Researcher: The target is a phage head-tail adaptor, or possibly one domain of it: MGLRKQHTIRRFADGAYIKGRWQQGTETQTLVIAASVQPIRNDERENLPEGKRMGRAVKIYTDALLRVDDNMGDVLLWLGTEYRIIAQARFQMGIISHYRYYAVSEQP

The starting binder is a nanobody, numbered sequentially along its chain: QVQLVESGGGLVQVGGSLRLSCVVSGSISSRYFLGWYRQAPGKRREMVADISSSGNTYYAGSVKGRFTISRDNAKKTSYLQMNNVKPEDTGVYYCRLQDRGYYWGQGTQVTVSS

The predicted pose of the binder on its target:
């Protein structure tokens, strides 16, 4: 787990499929969060939804609550690439010190 | 332990209205998303509407303008007001809570008939 730095998150209010392609809607917020971002290991790709396991993916450790969804999830800007937040590791009971998210680039 | 219970599903005629409720029991974080997904037979579960703990709302384009999500913080309840319903709105509607993890309700059936 690396040092936490400031990172930019884009958050969208809507979106739709148009002619079978996802069209991102209105961005309602740009957030700056403290997070540690690391490339995902190959053995961790099983934590990603089927159909989302190809391409570039990252792990995100943060205290921020980020919206998780295959299409409407928040978007991380990291090293010039956009990554959509599609999964979250679960934390049960007690005090949560951070969240772990998985995000994928939709560009090859 | 967190539990979500949906209610309000049923039969509704095309163009009609229906209101779904989701009651959350158990301890939840002060920061969360609480919303609705739906699944028609043979299709993927899709997001319908979501509301954050700060009151921001999110809608699928297919329901925007027809459905309204709201929340009663005192009752820990989310509401989905479905207006001008269409046959493609038929499906099982699931409540989802995202806070320290994400949790699903058992679902409530909505059937739109002509």
């Amino acid at each position: 787990m690396g040092l936490r730095k400031q990172h930019t998150i884009r958050r969208f209010a809507d979106g739709a499929y148009i002619k079978g392609r996802w069209q991102q809607g209105t961005e309602t917020q740009t957030l700056v969060i403290a997070a540690s971002v690391q490339p995902i290991r190959n053995d961790e790709r099983e934590n990603l939804p089927e159909g989302k396991r190809m391409g570039r993916a990252v792990k995100i450790y943060t205290d921020a609550l980020l919206r998780v969804d295959d299409n409407m999830g928040d978007v991380l800007l990291w090293l010039g690439t956009e990554y959509r937040i599609i999964a979250q590791a679960r934390f049960q009971m007690g005090i949560i010190s951070h969240y772990r998210y998985y995000a994928v680039s939709e560009q090859p | 332990q967190v539990q979500l219970v949906e209610s309000g599903g049923g039969l509704v005629q095309v163009g009609g209205s229906l209101r779904l409720s989701c009651v959350v029991s158990g301890s939840i974080s002060s920061r969360y998303f609480l919303g609705w997904y739906r699944q028609a037979p043979g299709k993927r579960r899709e997001m319908v509407a979501d509301i954050s703990s700060s009151g921001n709302t999110y809608y699928a384009g297919s329901v925007k303008g027809r459905f309204t999500i709201s929340r009663d913080n005192a009752k820990k309840t989310s509401y989905l007001q479905m207006n001008n319903v269409k046959p493609e709105d038929t499906g099982v509607y699931y409540c989802r809570l995202q806070d320290r993890g994400y949790y699903w309700g058992q679902g409530t059936q909505v059937t739109v008939s002509s």

Modeller: Every structure and binding outcome here comes from computation, not measurement.

Researcher: Is the variant with S to T at position 29 and Y to N at 102 predicted to bind more strongly than the start?

Modeller: No, far more weakly. In the starting design, our reference, S29 in CDR1 grazes target Y99, and Y102 in CDR3 rests against target Q88. The variant has no reliable pose, and neither mutation can be singled out.

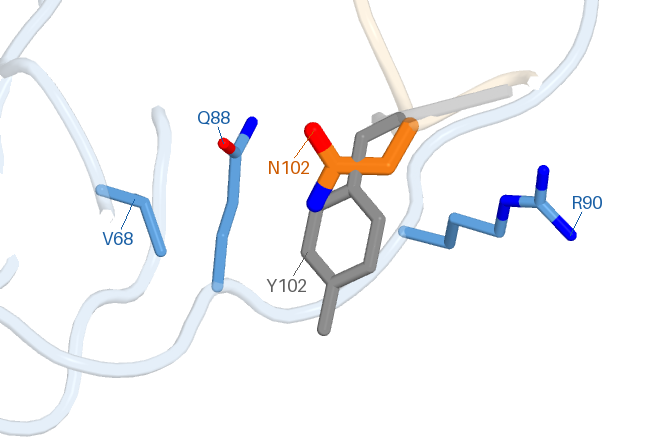
Y to N at 102, overlaid on the earlier pose near target V68, Q88 and R90, with the old side chain gray, the new orange and target residues blue. Dashes in these pictures mark polar contacts in a single prediction; the text counts only contacts that most of the models share.

Researcher: Could Y to W at 58 and Q to I at 98 cost the binder some grip?

Modeller: Yes, the predicted grip loosens greatly, leaving no trustworthy pose. Y58 in CDR2 lies against target R11, A13 and R67. Q98 in CDR3 hydrogen-bonds to target Q88 and the backbone of L66 and V68. Isoleucine's side chain cannot make such bonds, though tryptophan's bulk may also matter.

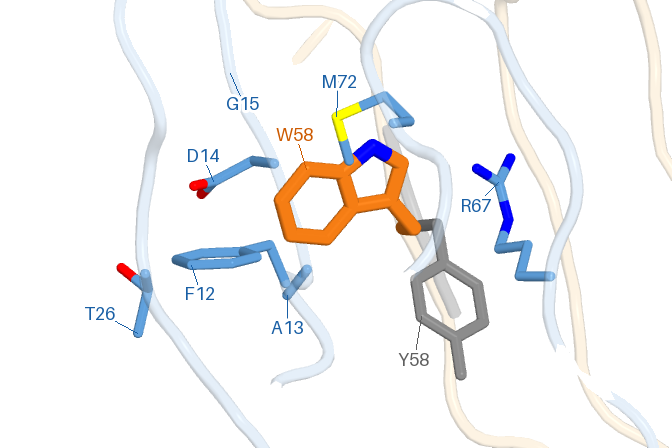
Y to W at 58, overlaid on the earlier pose near target F12, A13, D14 and R67.

Researcher: Is the binder improved by G to Y at 101?

Modeller: It appears not; predicted binding worsens. This CDR3 glycine only brushes target Q88 and R90, and the variant cannot be placed confidently. The loop may need glycine's small size or flexibility.

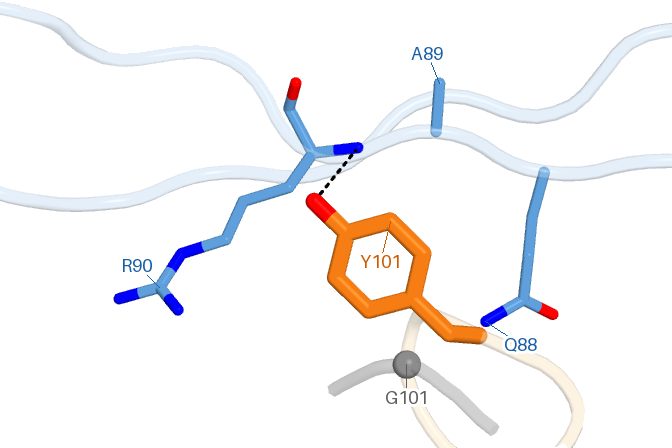
G to Y at 101, beside target Q88, A89 and R90.

Researcher: Do S to G at 29 and Y to D at 102 reduce binding?

Modeller: No, they increase predicted binding, making this the reference. G29 has no lasting target contact, and residue 102 goes from lying on target Q88 to skimming R90, whose charge might suit aspartate. Binder Y58 gains a hydrogen bond to target Q29, while binder D99 loses its backbone bond to Q88. Credit belongs to the pair.

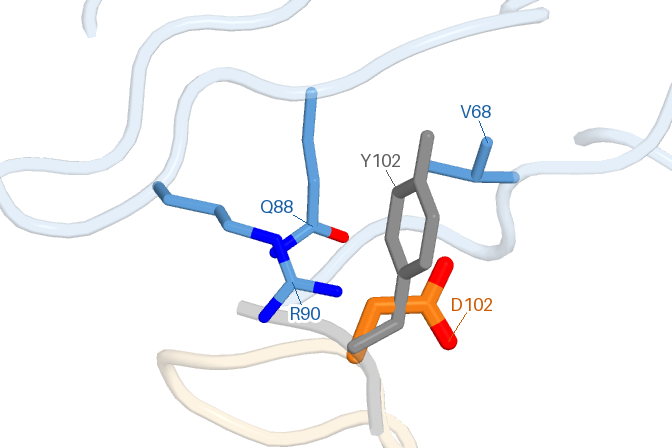
Y to D at 102, beside target V68, Q88 and R90.

Researcher: Do S to D at 30 and R to Q at 100 give a stronger binder?

Modeller: No, a much weaker one in the prediction, with no dependable pose. S30 in CDR1 makes no steady contact, but R100 in CDR3 lies against target I96 and Y99, its backbone bonding to Q88. Losing that long side chain is a plausible, unisolated cause.

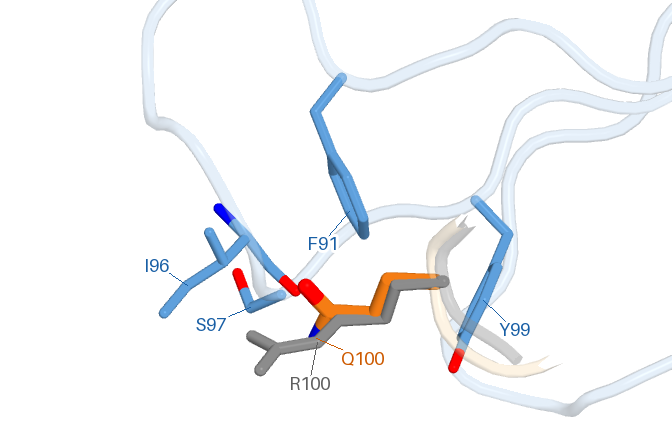
R to Q at 100, overlaid on the earlier pose near target F91, I96, S97 and Y99.

Researcher: Could R to K at 31 and Y to A at 59 loosen the grip?

Modeller: No, the modelled grip tightens, and both carry forward. In CDR1, R31 hydrogen-bonds to the backbone of target D63, whereas K31 leans on L65, which may suit its hydrocarbon stem. In CDR2, residue 59 keeps its backbone bond to target D14, which needs no ring. Either mutation could supply the gain.

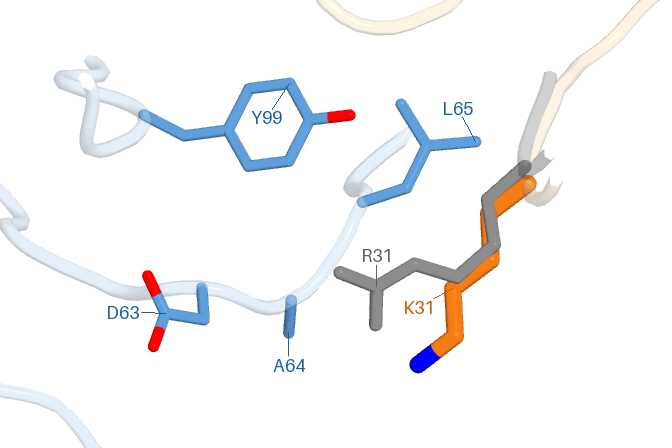
R to K at 31, beside target D63, A64, L65 and Y99.

Researcher: Is the binder improved by R to M at 96 and R to G at 100?

Modeller: It appears not; predicted binding worsens sharply. These CDR3 arginines hydrogen-bond to the target backbone, R96 at V68 and R100 at S97. The variant docks differently, with M96 against target M54 and G100 just reaching N42 and R45, suggesting that at least one arginine anchors the usual pose.

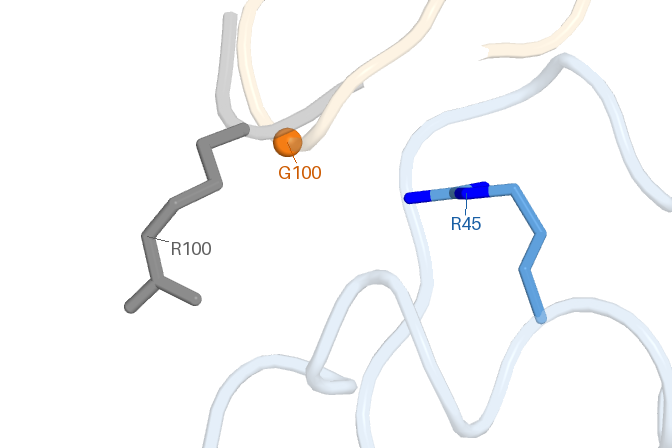
R to G at 100 near target R45, with the old binder overlaid on the new pose.

Researcher: Does R to L at 100 alone reduce binding?

Modeller: Yes, predicted binding falls. Leucine still lies against target Y99 and adds packing on S97, but loses arginine's bond to the S97 backbone, and its own backbone bond moves from Q88 to Y99. Binder Y58 and A59 also lose their bonds to target Q29 and D14. Greasy packing seems an incomplete substitute for arginine's polar tip.

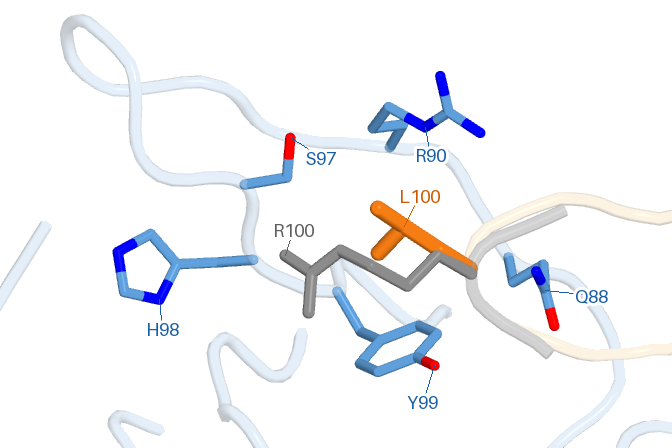
R to L at 100, beside target Q88, R90, S97 and Y99.

Researcher: Is the variant with A to I at 59 and Q to E at 98 stronger than the reference?

Modeller: No, it is predicted to be far weaker and lacks a convincing pose. A59 bonds to target D14 through its backbone, and Q98 to the backbone of L66 and V68. Glutamate, unlike glutamine, has no side-chain hydrogen to donate to a backbone carbonyl, which could explain this, as could the bulkier isoleucine.

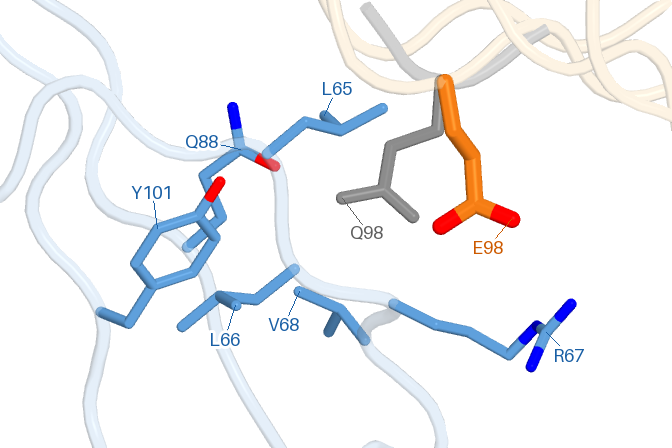
Q to E at 98, overlaid on the earlier pose near target L66, V68 and Q88.

Researcher: Could Y to H at 58 and R to K at 96 cost some grip?

Modeller: Yes, the computed grip loosens a great deal. H58 keeps tyrosine's packing and swaps its bond to target Q29 for bonds to T28 and R67, while K96 still bonds to target V68. Binder Q98 and R100 lose their bonds to target Q88, but binder D102 gains one, and framework R44 reaches target Y17. These exchanges don't readily explain so large a drop.

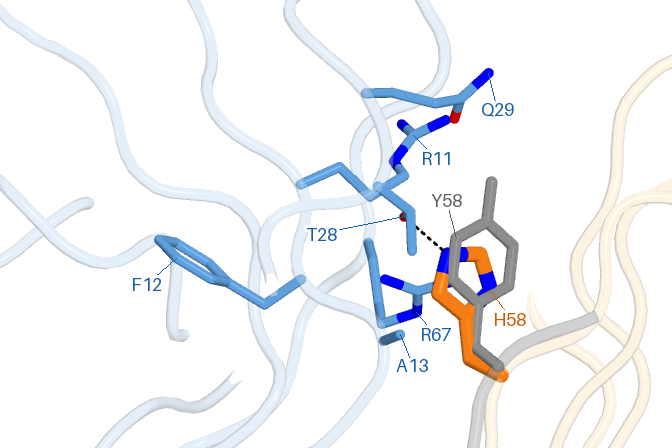
Y to H at 58, beside target R11, A13, T28, Q29 and R67.

Researcher: Is the binder improved by Q to W at 98 and D to Y at 99?

Modeller: It appears not; predicted binding is far worse. In the reference, Q98 is tied to target L66, V68 and Q88, while its CDR3 neighbour D99 hardly meets the target. The variant sits elsewhere, with W98 on target R45 and M54 to R56, and binder Y99 on target N42. The large rings may not fit the original site.

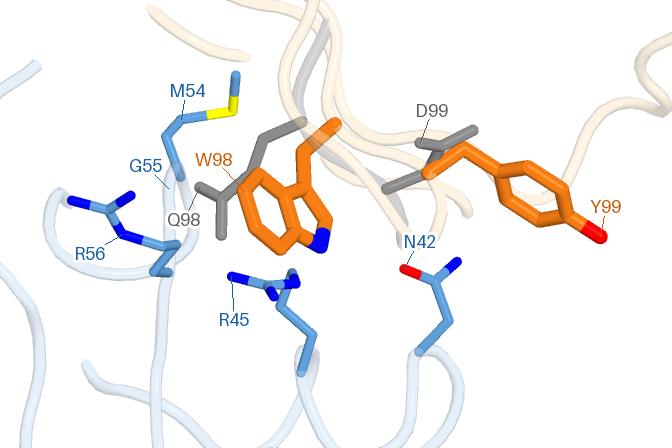
Q to W at 98 and D to Y at 99 near target N42, R45, M54 and R56, with the old binder overlaid on the new pose.

Researcher: Does D to Y at 50 reduce binding?

Modeller: Yes, predicted binding drops steeply, and no credible pose emerges. D50 in CDR2 forms a salt bridge with target R67. Tyrosine removes the charge and adds bulk, and both probably hurt.

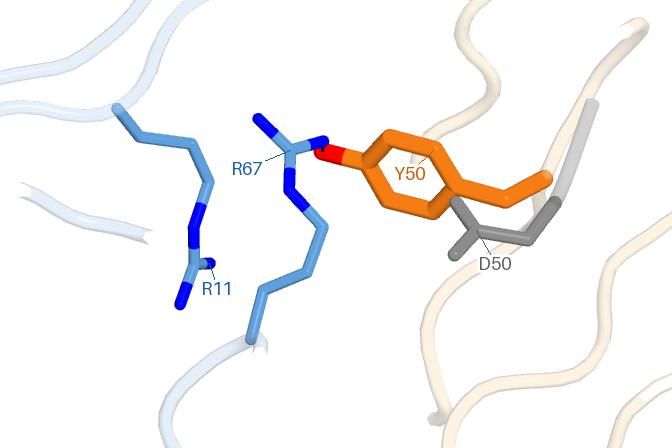
D to Y at 50, beside target R11 and R67.

Researcher: Do A to Y at 59 and D to A at 102 give a stronger binder?

Modeller: No, a far weaker one by prediction. The pose shifts, and the restored Y59 only grazes target D14, without the backbone bond. Neither D102 nor A102 holds a steady contact. Binder K31 leaves target L65 and Y58 loses its bond to Q29, though R100 gains a salt bridge with target D63. Tyrosine at 59 bonded to D14 earlier, so its size alone is no explanation.

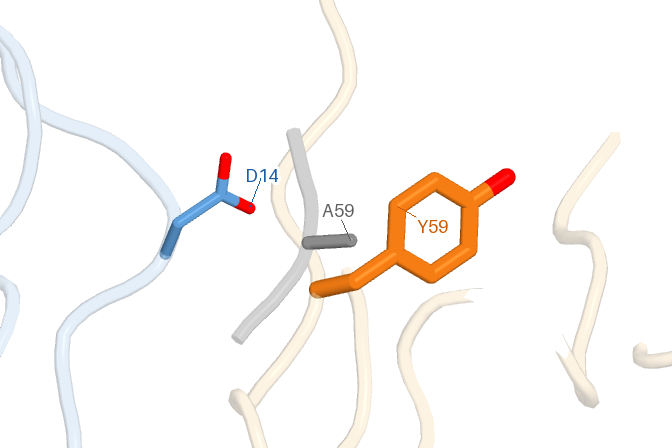
A to Y at 59, beside target D14.

Researcher: Could D to L at 102 weaken the grip?

Modeller: No, the predicted grip tightens, and this becomes the reference. Aspartate has no steady contact, and leucine only brushes the hydrophobic target V68. The pose shifts, however: binder T57 gains a backbone bond with target D14, and Y58 leaves R11, Q29 and R67 for F12 and M72. The benefit may come indirectly from this reseating of CDR2.

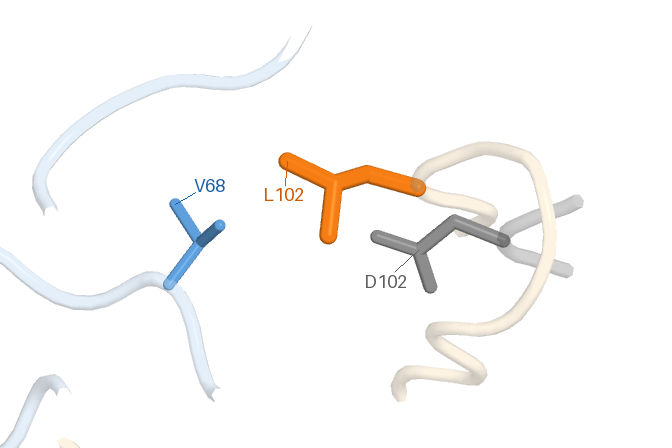
D to L at 102, beside target V68.

Researcher: Is the binder improved by Y to I at 58 and A to V at 59?

Modeller: It appears not; modelled binding worsens. I58 still lies on target F12, A13 and M72 but trades D14 for R67, and the backbone bond of residue 59 moves from D14 to A13. Binder T57 loses its bond to D14, while K31 and Q98 come off target L65. The branched side chains may misalign CDR2 with the target strand.

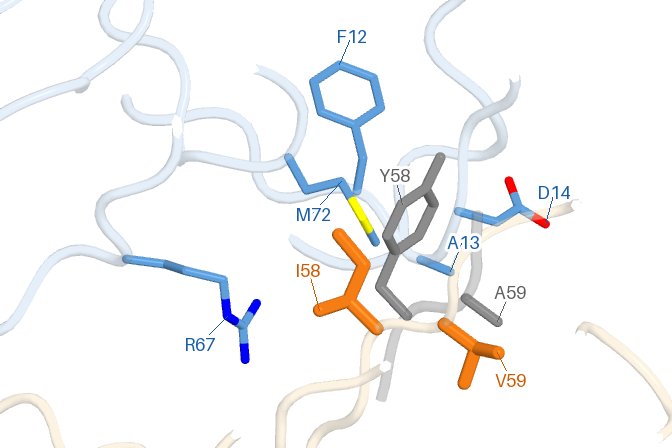
Y to I at 58 and A to V at 59, beside target F12, A13, D14, R67 and M72.

Researcher: Do F to P at 33 and N to W at 56 reduce binding?

Modeller: Yes, predicted binding falls heavily, with no pose to rely on. F33 in CDR1 covers target R11, L65 and R67, and N56 in CDR2 hydrogen-bonds to target Q29. Proline removes the aromatic surface and tryptophan replaces a small amide, so either could be responsible.

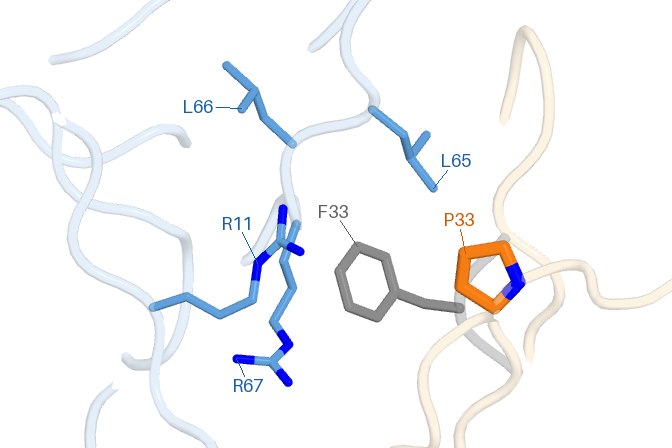
F to P at 33, overlaid on the earlier pose near target R11, L65, L66 and R67.

Researcher: Which design is best overall?

Modeller: The one carrying G29, K31, A59 and L102, predicted to bind far better than the start, with a confidently modelled interface: QVQLVESGGGLVQVGGSLRLSCVVSGSIGSKYFLGWYRQAPGKRREMVADISSSGNTYAAGSVKGRFTISRDNAKKTSYLQMNNVKPEDTGVYYCRLQDRGLYWGQGTQVTVSS

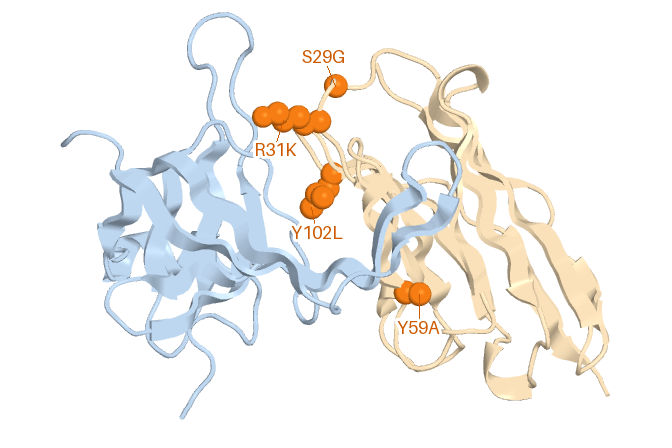
The whole final complex, with the target pale blue, the binder pale orange and side chains that differ from the start as orange spheres.

Researcher: What does this target want from a binder?

Modeller: Around target L65 to D69, the predictions favor an acid at binder position 50 to pair with R67, an aromatic at 33, and hydrogen-bond donors, R96 and Q98, facing the exposed backbone. K31 packs on L65, while framework Y37 and M47 meet D69 and M72.

Along target F12 to G15, they favor backbone bonds from binder T57 and A59, tyrosine at 58, and framework K64 pairing with D14. Near target Q88 and Y99, they favor arginine at binder position 100 and glycine at 101, with leucine preferred over aspartate at the peripheral 102.

They disfavor tyrosine at 50 or 101 and leucine at 100. Replacing F33, Y58, R96 or Q98 also looks risky, though that evidence comes only from paired mutations.